# Mutating a nanobody against a thyroglobulin type-1 domain protein

The target, a thyroglobulin type-1 domain-containing protein from Percomorphaceae (possibly one domain of it): LNTVSVLLTTSTCFHTRPKTPCEHHKERAQATGSQGYPVAGAYVPQCDADGLYIPLQCHTSTGYCWCVNKDGQERAGTRTPPGSQPKDCVKPGETVGFR

The starting nanobody: QVQLQESGGGLVQPGGSLRLSCAASGLTSGLYMMSWYRQAPGKERELVATTMNEGDFIQYADSVKGRFTISRDNAKNTVSLQMNSLKPEDTAVYYCNLLDLTRYGVKTYWGQGTQVTVSS

At the starting site, the binder's CDR1 loop rested Leu31 against target Gln46. In CDR2, Met52 lay on target Cys58 and Thr60, Phe57 formed a backbone hydrogen bond with Thr60 and touched Gly63, and Gln59 bonded to the backbone of Gly83. In CDR3, Leu99 met target Pro86, Leu101 met Leu56, and Arg103 formed salt bridges with Asp48 and Asp50.

All structures and binding outcomes here were predicted, and none were measured. Numbering runs sequentially along each chain, without an antibody scheme. Each step mutated the best design so far, called the parent sequence.

## Step 1: G55H/R103Y

The predicted consequence of G55H/R103Y was much weaker binding. The variant could not be placed reliably on the target. Tyrosine lacks the charge that paired binder Arg103 with target Asp48 and Asp50, a plausible cost, although histidine also added bulk near target Thr60.

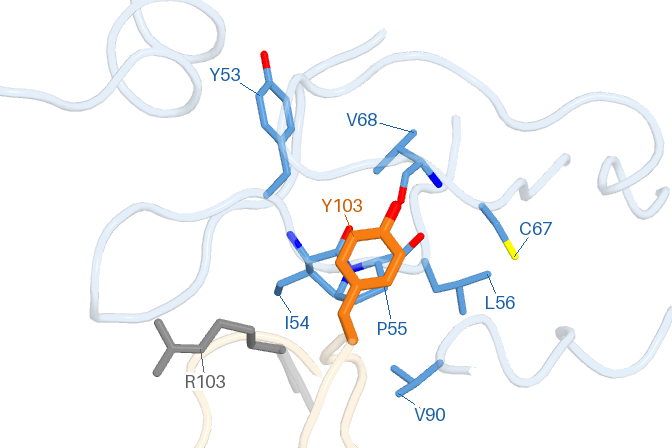
R103Y overlaid on the parent pose, with the old side chain gray, the new one orange, and target residues including Ile54, Pro55 and Leu56 blue. In every panel, a dashed line is a polar contact in that particular model; some don't hold up in repeat predictions, and the text doesn't count them.

## Step 2: L31D/L99M

With L31D/L99M, the modelled binder appeared to bind far less tightly. No dependable pose emerged. The leucines had covered target Gln46 and Pro86, and placing a charge at the first of these packing sites may have been costly.

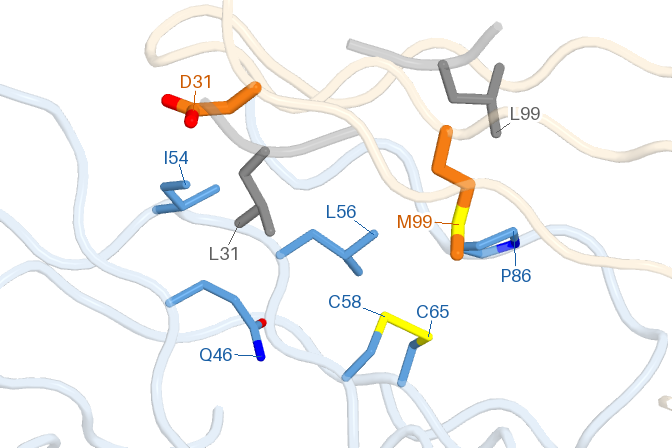
L31D/L99M near target Gln46, Ile54 and Pro86.

## Step 3: L31I/D56Y/F57K/R103K

Introducing L31I/D56Y/F57K/R103K was predicted to lower binding sharply, and it left the pose uncertain. Lysine kept the charge at binder position 103, but the aromatic ring beside target Gly63 vanished at the same time, so whether lysine could replace arginine remained open.

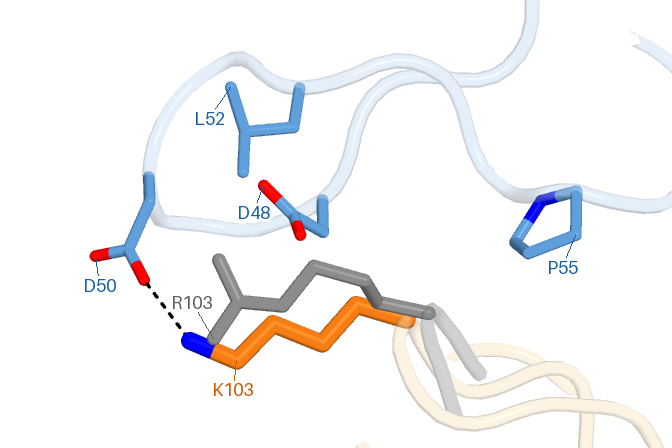
R103K near target Asp48 and Asp50.

## Step 4: L101Y/R103M

For L101Y/R103M, the direction of predicted binding was downward. The new contacts could not be trusted, but uncharged methionine could not have kept the salt bridges to target Asp48 and Asp50, and tyrosine was bulkier than the leucine that had faced target Leu56.

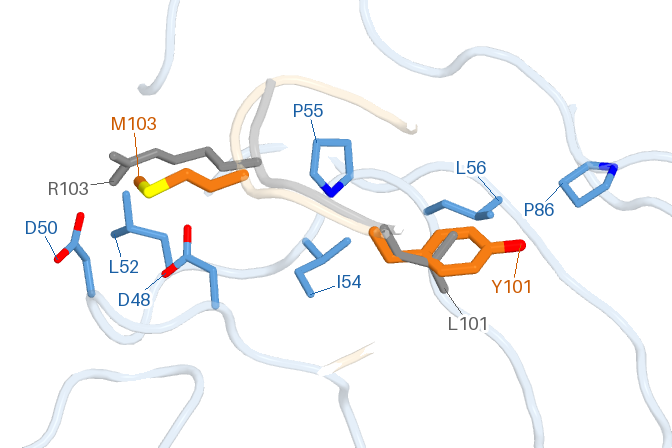
L101Y/R103M overlaid on the parent pose near target Asp48, Asp50 and Leu56.

## Step 5: L99G/L101F

In silico, L99G/L101F left affinity about the same. Binder Gly99 gave up target Pro86, while Phe101 kept Leu56 and reached Cys58 and Pro86. The larger ring may have compensated for the missing leucine. The starting design remained the parent sequence.

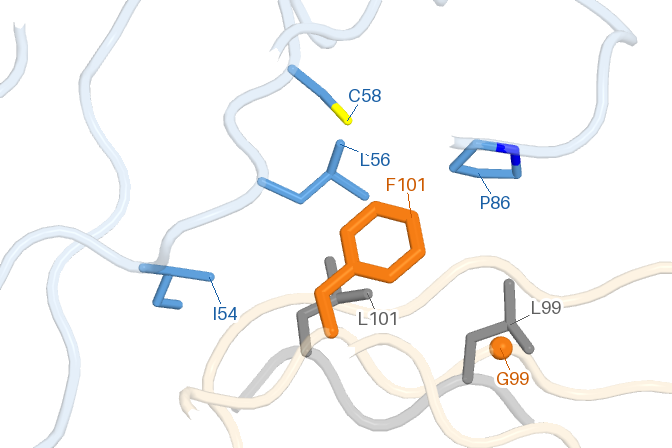
L99G/L101F near target Leu56, Cys58 and Pro86.

## Step 6: R103W/G105F

The computed consequence of R103W/G105F was greatly weakened binding, with no credible pose. Tryptophan removed the charge facing the target aspartates, and phenylalanine replaced a glycine that had only grazed target Val90. Either could have unsettled CDR3.

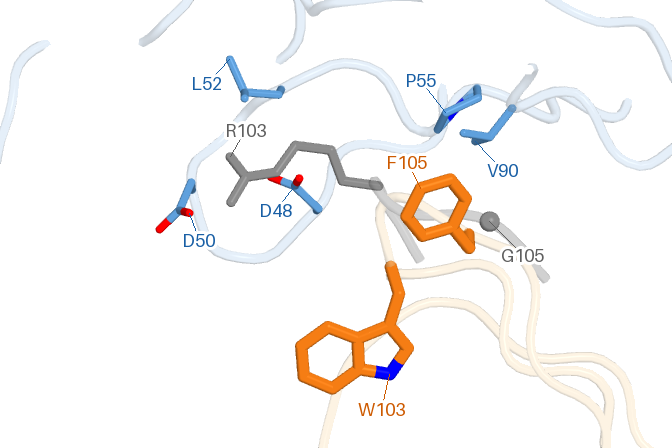
R103W/G105F overlaid on the parent pose near target Asp48, Asp50 and Val90.

## Step 7: L31Y/E54N/L99I/G105S

With L31Y/E54N/L99I/G105S, the binder was expected to bind less tightly. Its placement was unresolved. Binder Glu54 and Gly105 had been peripheral, so reshaping the leucines against target Gln46 and Pro86 was a possible but unproven cause.

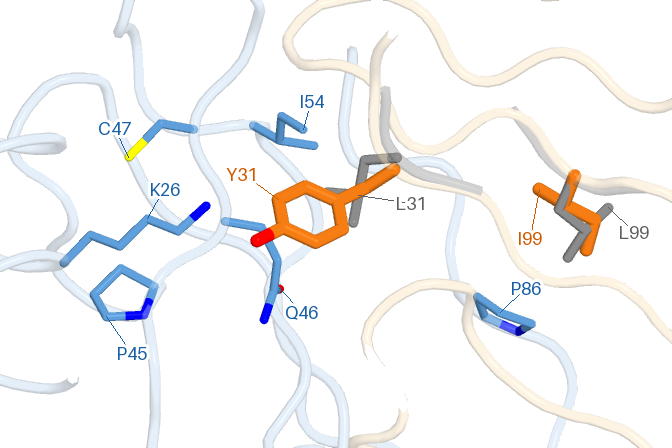
L31Y/L99I overlaid on the parent pose near target Gln46, Ile54 and Pro86.

## Step 8: G30V/T102D

Introducing G30V/T102D raised predicted binding. Binder Gly30 had made no lasting contact, whereas Val30 settled against target Ile54. Position 102 stayed at the margin. The new hydrophobic contact was the likelier explanation, though neither mutation was tested alone. Both entered the parent sequence.

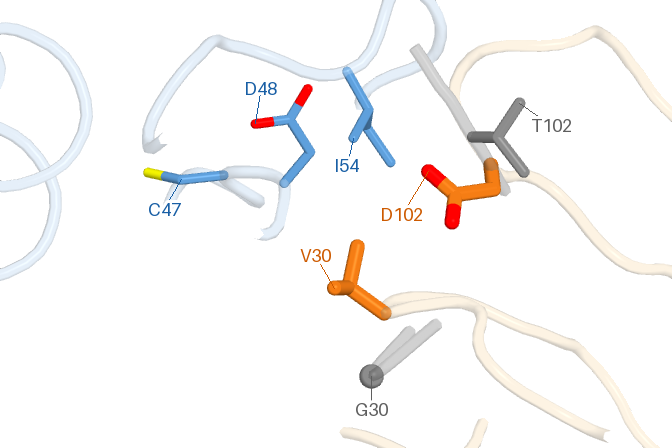
G30V/T102D near target Cys47, Asp48 and Ile54.

## Step 9: M52T/E54H/F57T/L101I

For M52T/E54H/F57T/L101I, predicted binding went steeply downward, and no reliable complex formed. Binder Met52 and Phe57 had together covered target Cys58, the stretch from Thr60 to Gly63, and Pro82. Short, polar threonines probably could not cover that surface, although the other mutations may have contributed.

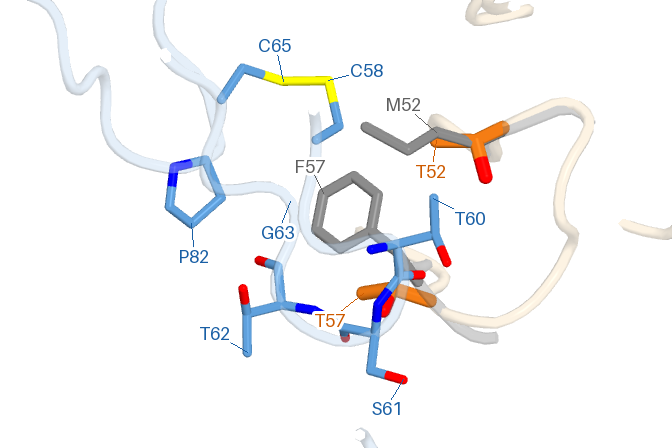
M52T/F57T overlaid on the parent pose near target Cys58, Thr60, Gly63 and Pro82.

## Step 10: E54G/L101I

In silico, E54G/L101I raised affinity greatly. Binder Glu54 had only brushed the target, but Gly54 hydrogen-bonded through its backbone to target Thr60, perhaps because glycine allows backbone angles that other residues resist. Ile101 kept target Leu56 while releasing Pro86, and binder Val106 gained contact with target Val96. The credit could not be divided, and both mutations were carried forward.

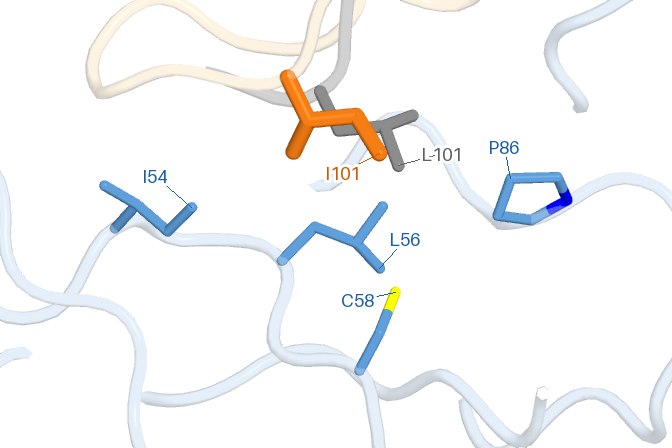
L101I near target Leu56 and Pro86.

## Step 11: I101L/V106I

The predicted consequence of I101L/V106I was much weaker binding. Binder Leu101, Ile106 and Met33 all gathered on target Pro86, and Ile106 left Val96 and bonded to Asp88. Meanwhile, binder Asp56 lost its hydrogen bond to Ser61, and Arg103 its salt bridge to Asp48. Extra packing in one place apparently did not repay polar losses elsewhere.

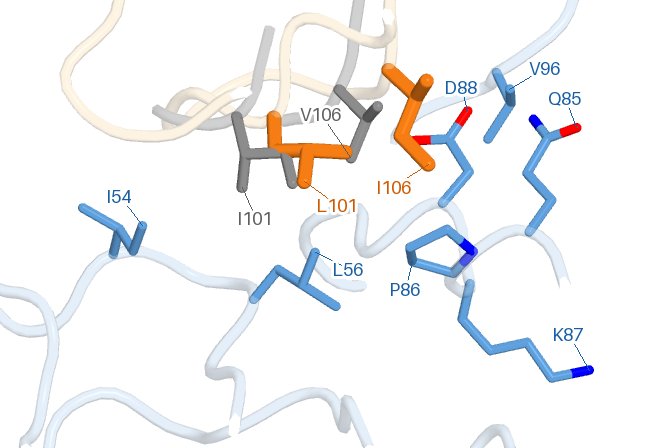
I101L/V106I near target Leu56, Pro86, Asp88 and Val96.

## Step 12: L31M/G105A

With L31M/G105A, the modelled binder appeared to bind far less tightly and had no settled pose. Binder Leu31 had fitted among target Gln46, Ile54 and Cys58. Methionine may have fitted less well, and alanine may have restricted the CDR3 backbone.

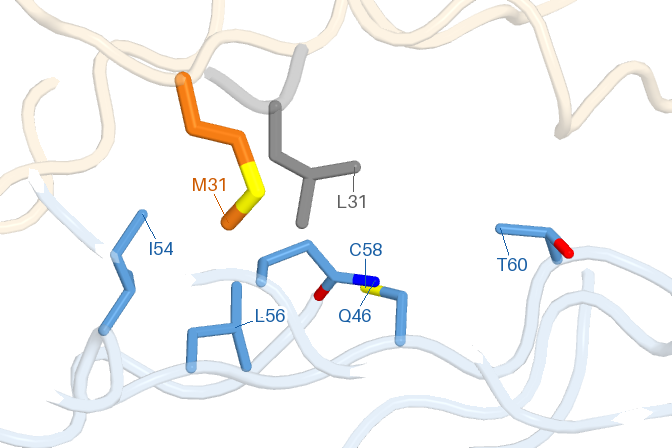
L31M near target Gln46, Ile54 and Cys58.

## Step 13: M52I/Q59K/I101L/D102Y

Introducing M52I/Q59K/I101L/D102Y lowered computed binding greatly. Binder Ile52 touched target Thr60 and Gly63 but lost Cys58, and Lys59 dropped the hydrogen bond to Gly83. Leu101 regained target Pro86, Tyr102 stayed peripheral, and binder Arg103 and Val106 lost packing against Asp48 and Val96, respectively. These scattered losses may have added up.

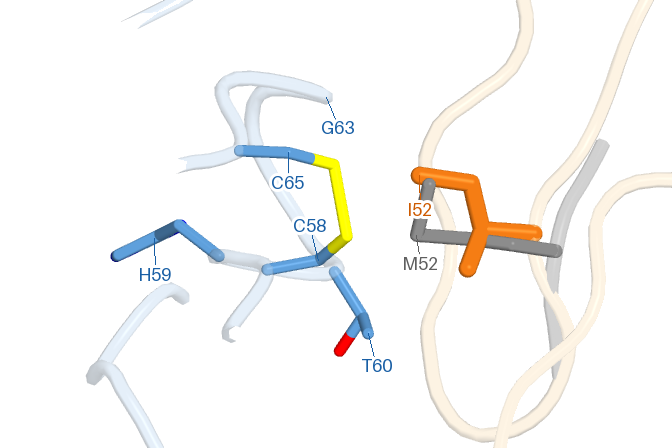
M52I near target Cys58, Thr60 and Gly63.

## Step 14: L31P/D102W

For L31P/D102W, the direction of predicted binding was sharply downward. Without a trustworthy pose, the cause was uncertain. Proline removed the leucine facing target Gln46, Ile54 and Cys58 and could have distorted CDR1, while tryptophan added bulk near target Pro55.

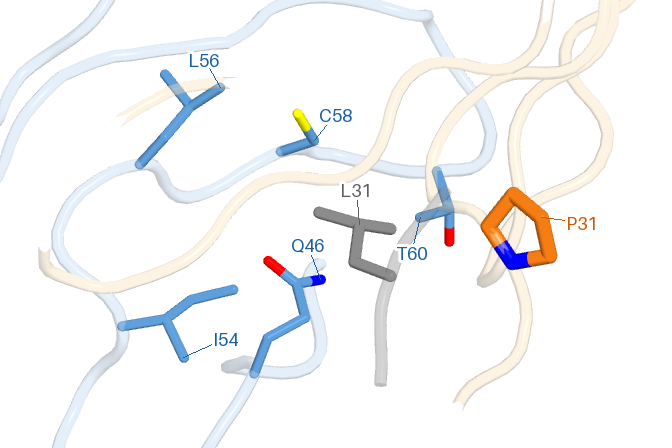
L31P overlaid on the parent pose near target Gln46, Ile54 and Cys58.

## Step 15: L31M/D56Q

In silico, L31M/D56Q lowered affinity. Binder Met31 held target Gln46 and Cys58 but lost Ile54. Gln56 kept the backbone bond to target Thr60 but lost the hydrogen bond to Ser61, suggesting that glutamine was too long for that spot.

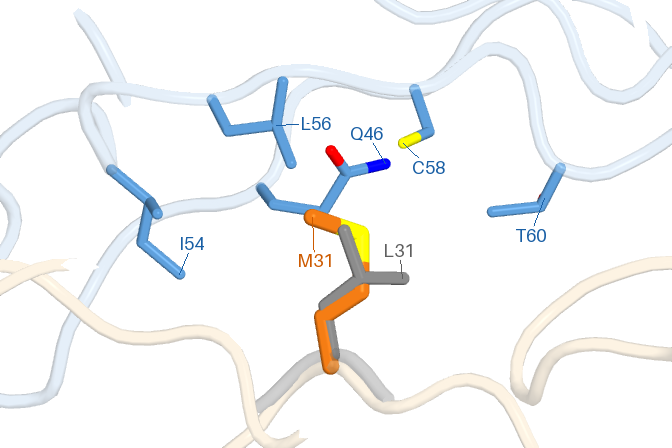
L31M beside target Gln46, Ile54 and Cys58.

## Step 16: N53D/D56S/L99H/D100A

The predicted consequence of N53D/D56S/L99H/D100A was stronger binding. Binder Ser56 preserved the bonds to target Thr60 and Ser61. His99, whose ring can both pack and hydrogen-bond, kept target Pro86 and added a bond to Gln85. Asp53 only skimmed target Thr60, and Ala100 made no lasting contact.

Elsewhere, binder Val30 reached target Asp48, and Met33 and Val106 reached Pro86, while Leu31 lost Ile54, Gln59 lost Gly83 and Val106 lost Val96. His99 was a plausible contributor but was not isolated. All four mutations entered the parent sequence.

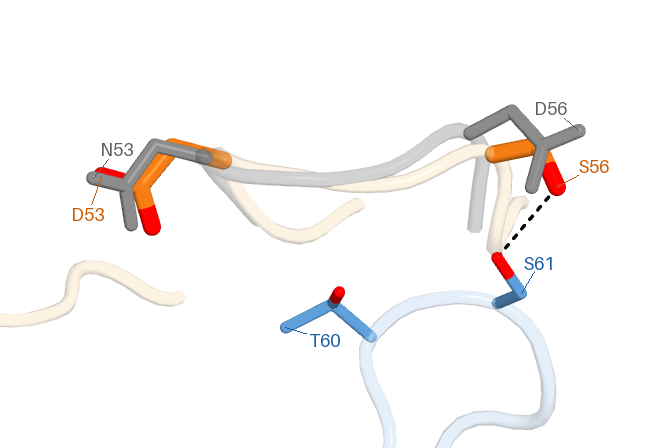
N53D/D56S near target Thr60 and Ser61.

## Step 17: V30G/S56G/H99L/I101L

With V30G/S56G/H99L/I101L, the binder was expected to bind far less tightly. Binder Gly30 surrendered packing against target Gln46, Asp48 and Ile54, Gly56 lost the bonds to Thr60 and Ser61, and Leu99 lost the bond to Gln85. Leu101 still met target Leu56. Binder Tyr37 and Gly54 also lost hydrogen bonds, and a new one from Ser29 to target Ala49 apparently could not compensate.

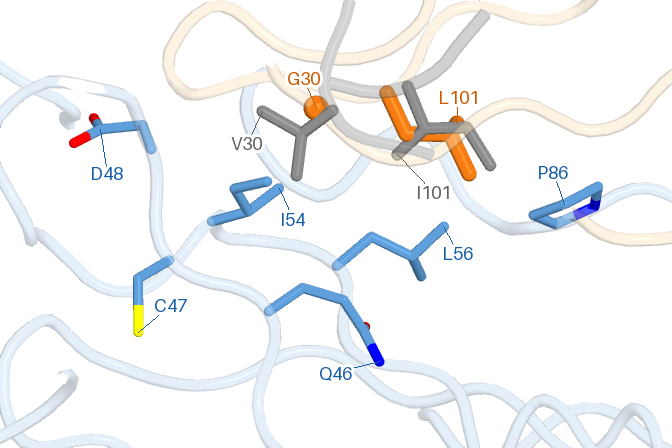
V30G/I101L near target Gln46, Asp48, Ile54 and Leu56.

## The resulting design

The best design came from step 16. It carried G30V/N53D/E54G/D56S/L99H/D100A/L101I/T102D and was predicted to bind far better than the start, with a confidently modelled interface.

Its sequence: QVQLQESGGGLVQPGGSLRLSCAASGLTSVLYMMSWYRQAPGKERELVATTMDGGSFIQYADSVKGRFTISRDNAKNTVSLQMNSLKPEDTAVYYCNLHAIDRYGVKTYWGQGTQVTVSS

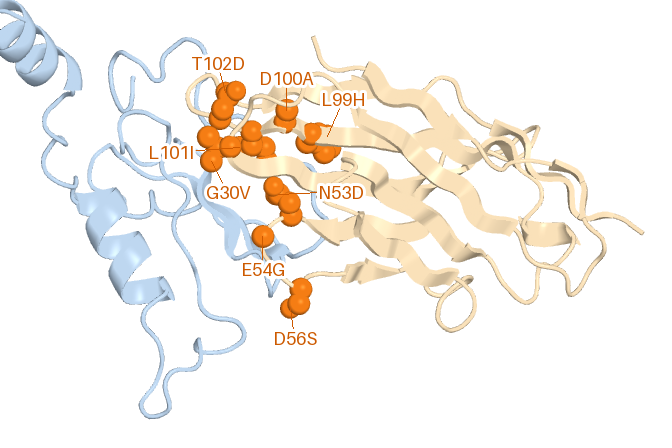
The whole final complex, with the target pale blue, the binder pale orange, and side chains that differ from the start as orange spheres.

## What this target wants from a binder

Because mutations always came in groups, these preferences were inferred. In CDR1, the predictions favored branched hydrophobic residues, Val30 and Leu31, against target Gln46, Ile54 and Cys58. In CDR2, they favored large nonpolar side chains, Met52 and Phe57, around the target's Thr60 loop, with Gly54 and a short polar residue at 56 (serine or aspartate) supplying hydrogen bonds.

In CDR3, they favored His99 against target Gln85 and Pro86, supported by binder Met33, Tyr37 and Val106. They also favored hydrophobic Ile101 on target Leu56 and positively charged Arg103 beside target Asp48 and Asp50.

Every variant that replaced binder Leu31, Met52, Phe57, Arg103 or Gly105, or restored leucine at 101, was predicted to bind worse. The predictions thus favored avoiding those changes, and adding packing only where the salt bridges and the hydrogen bonds to target Thr60 and Ser61 survived.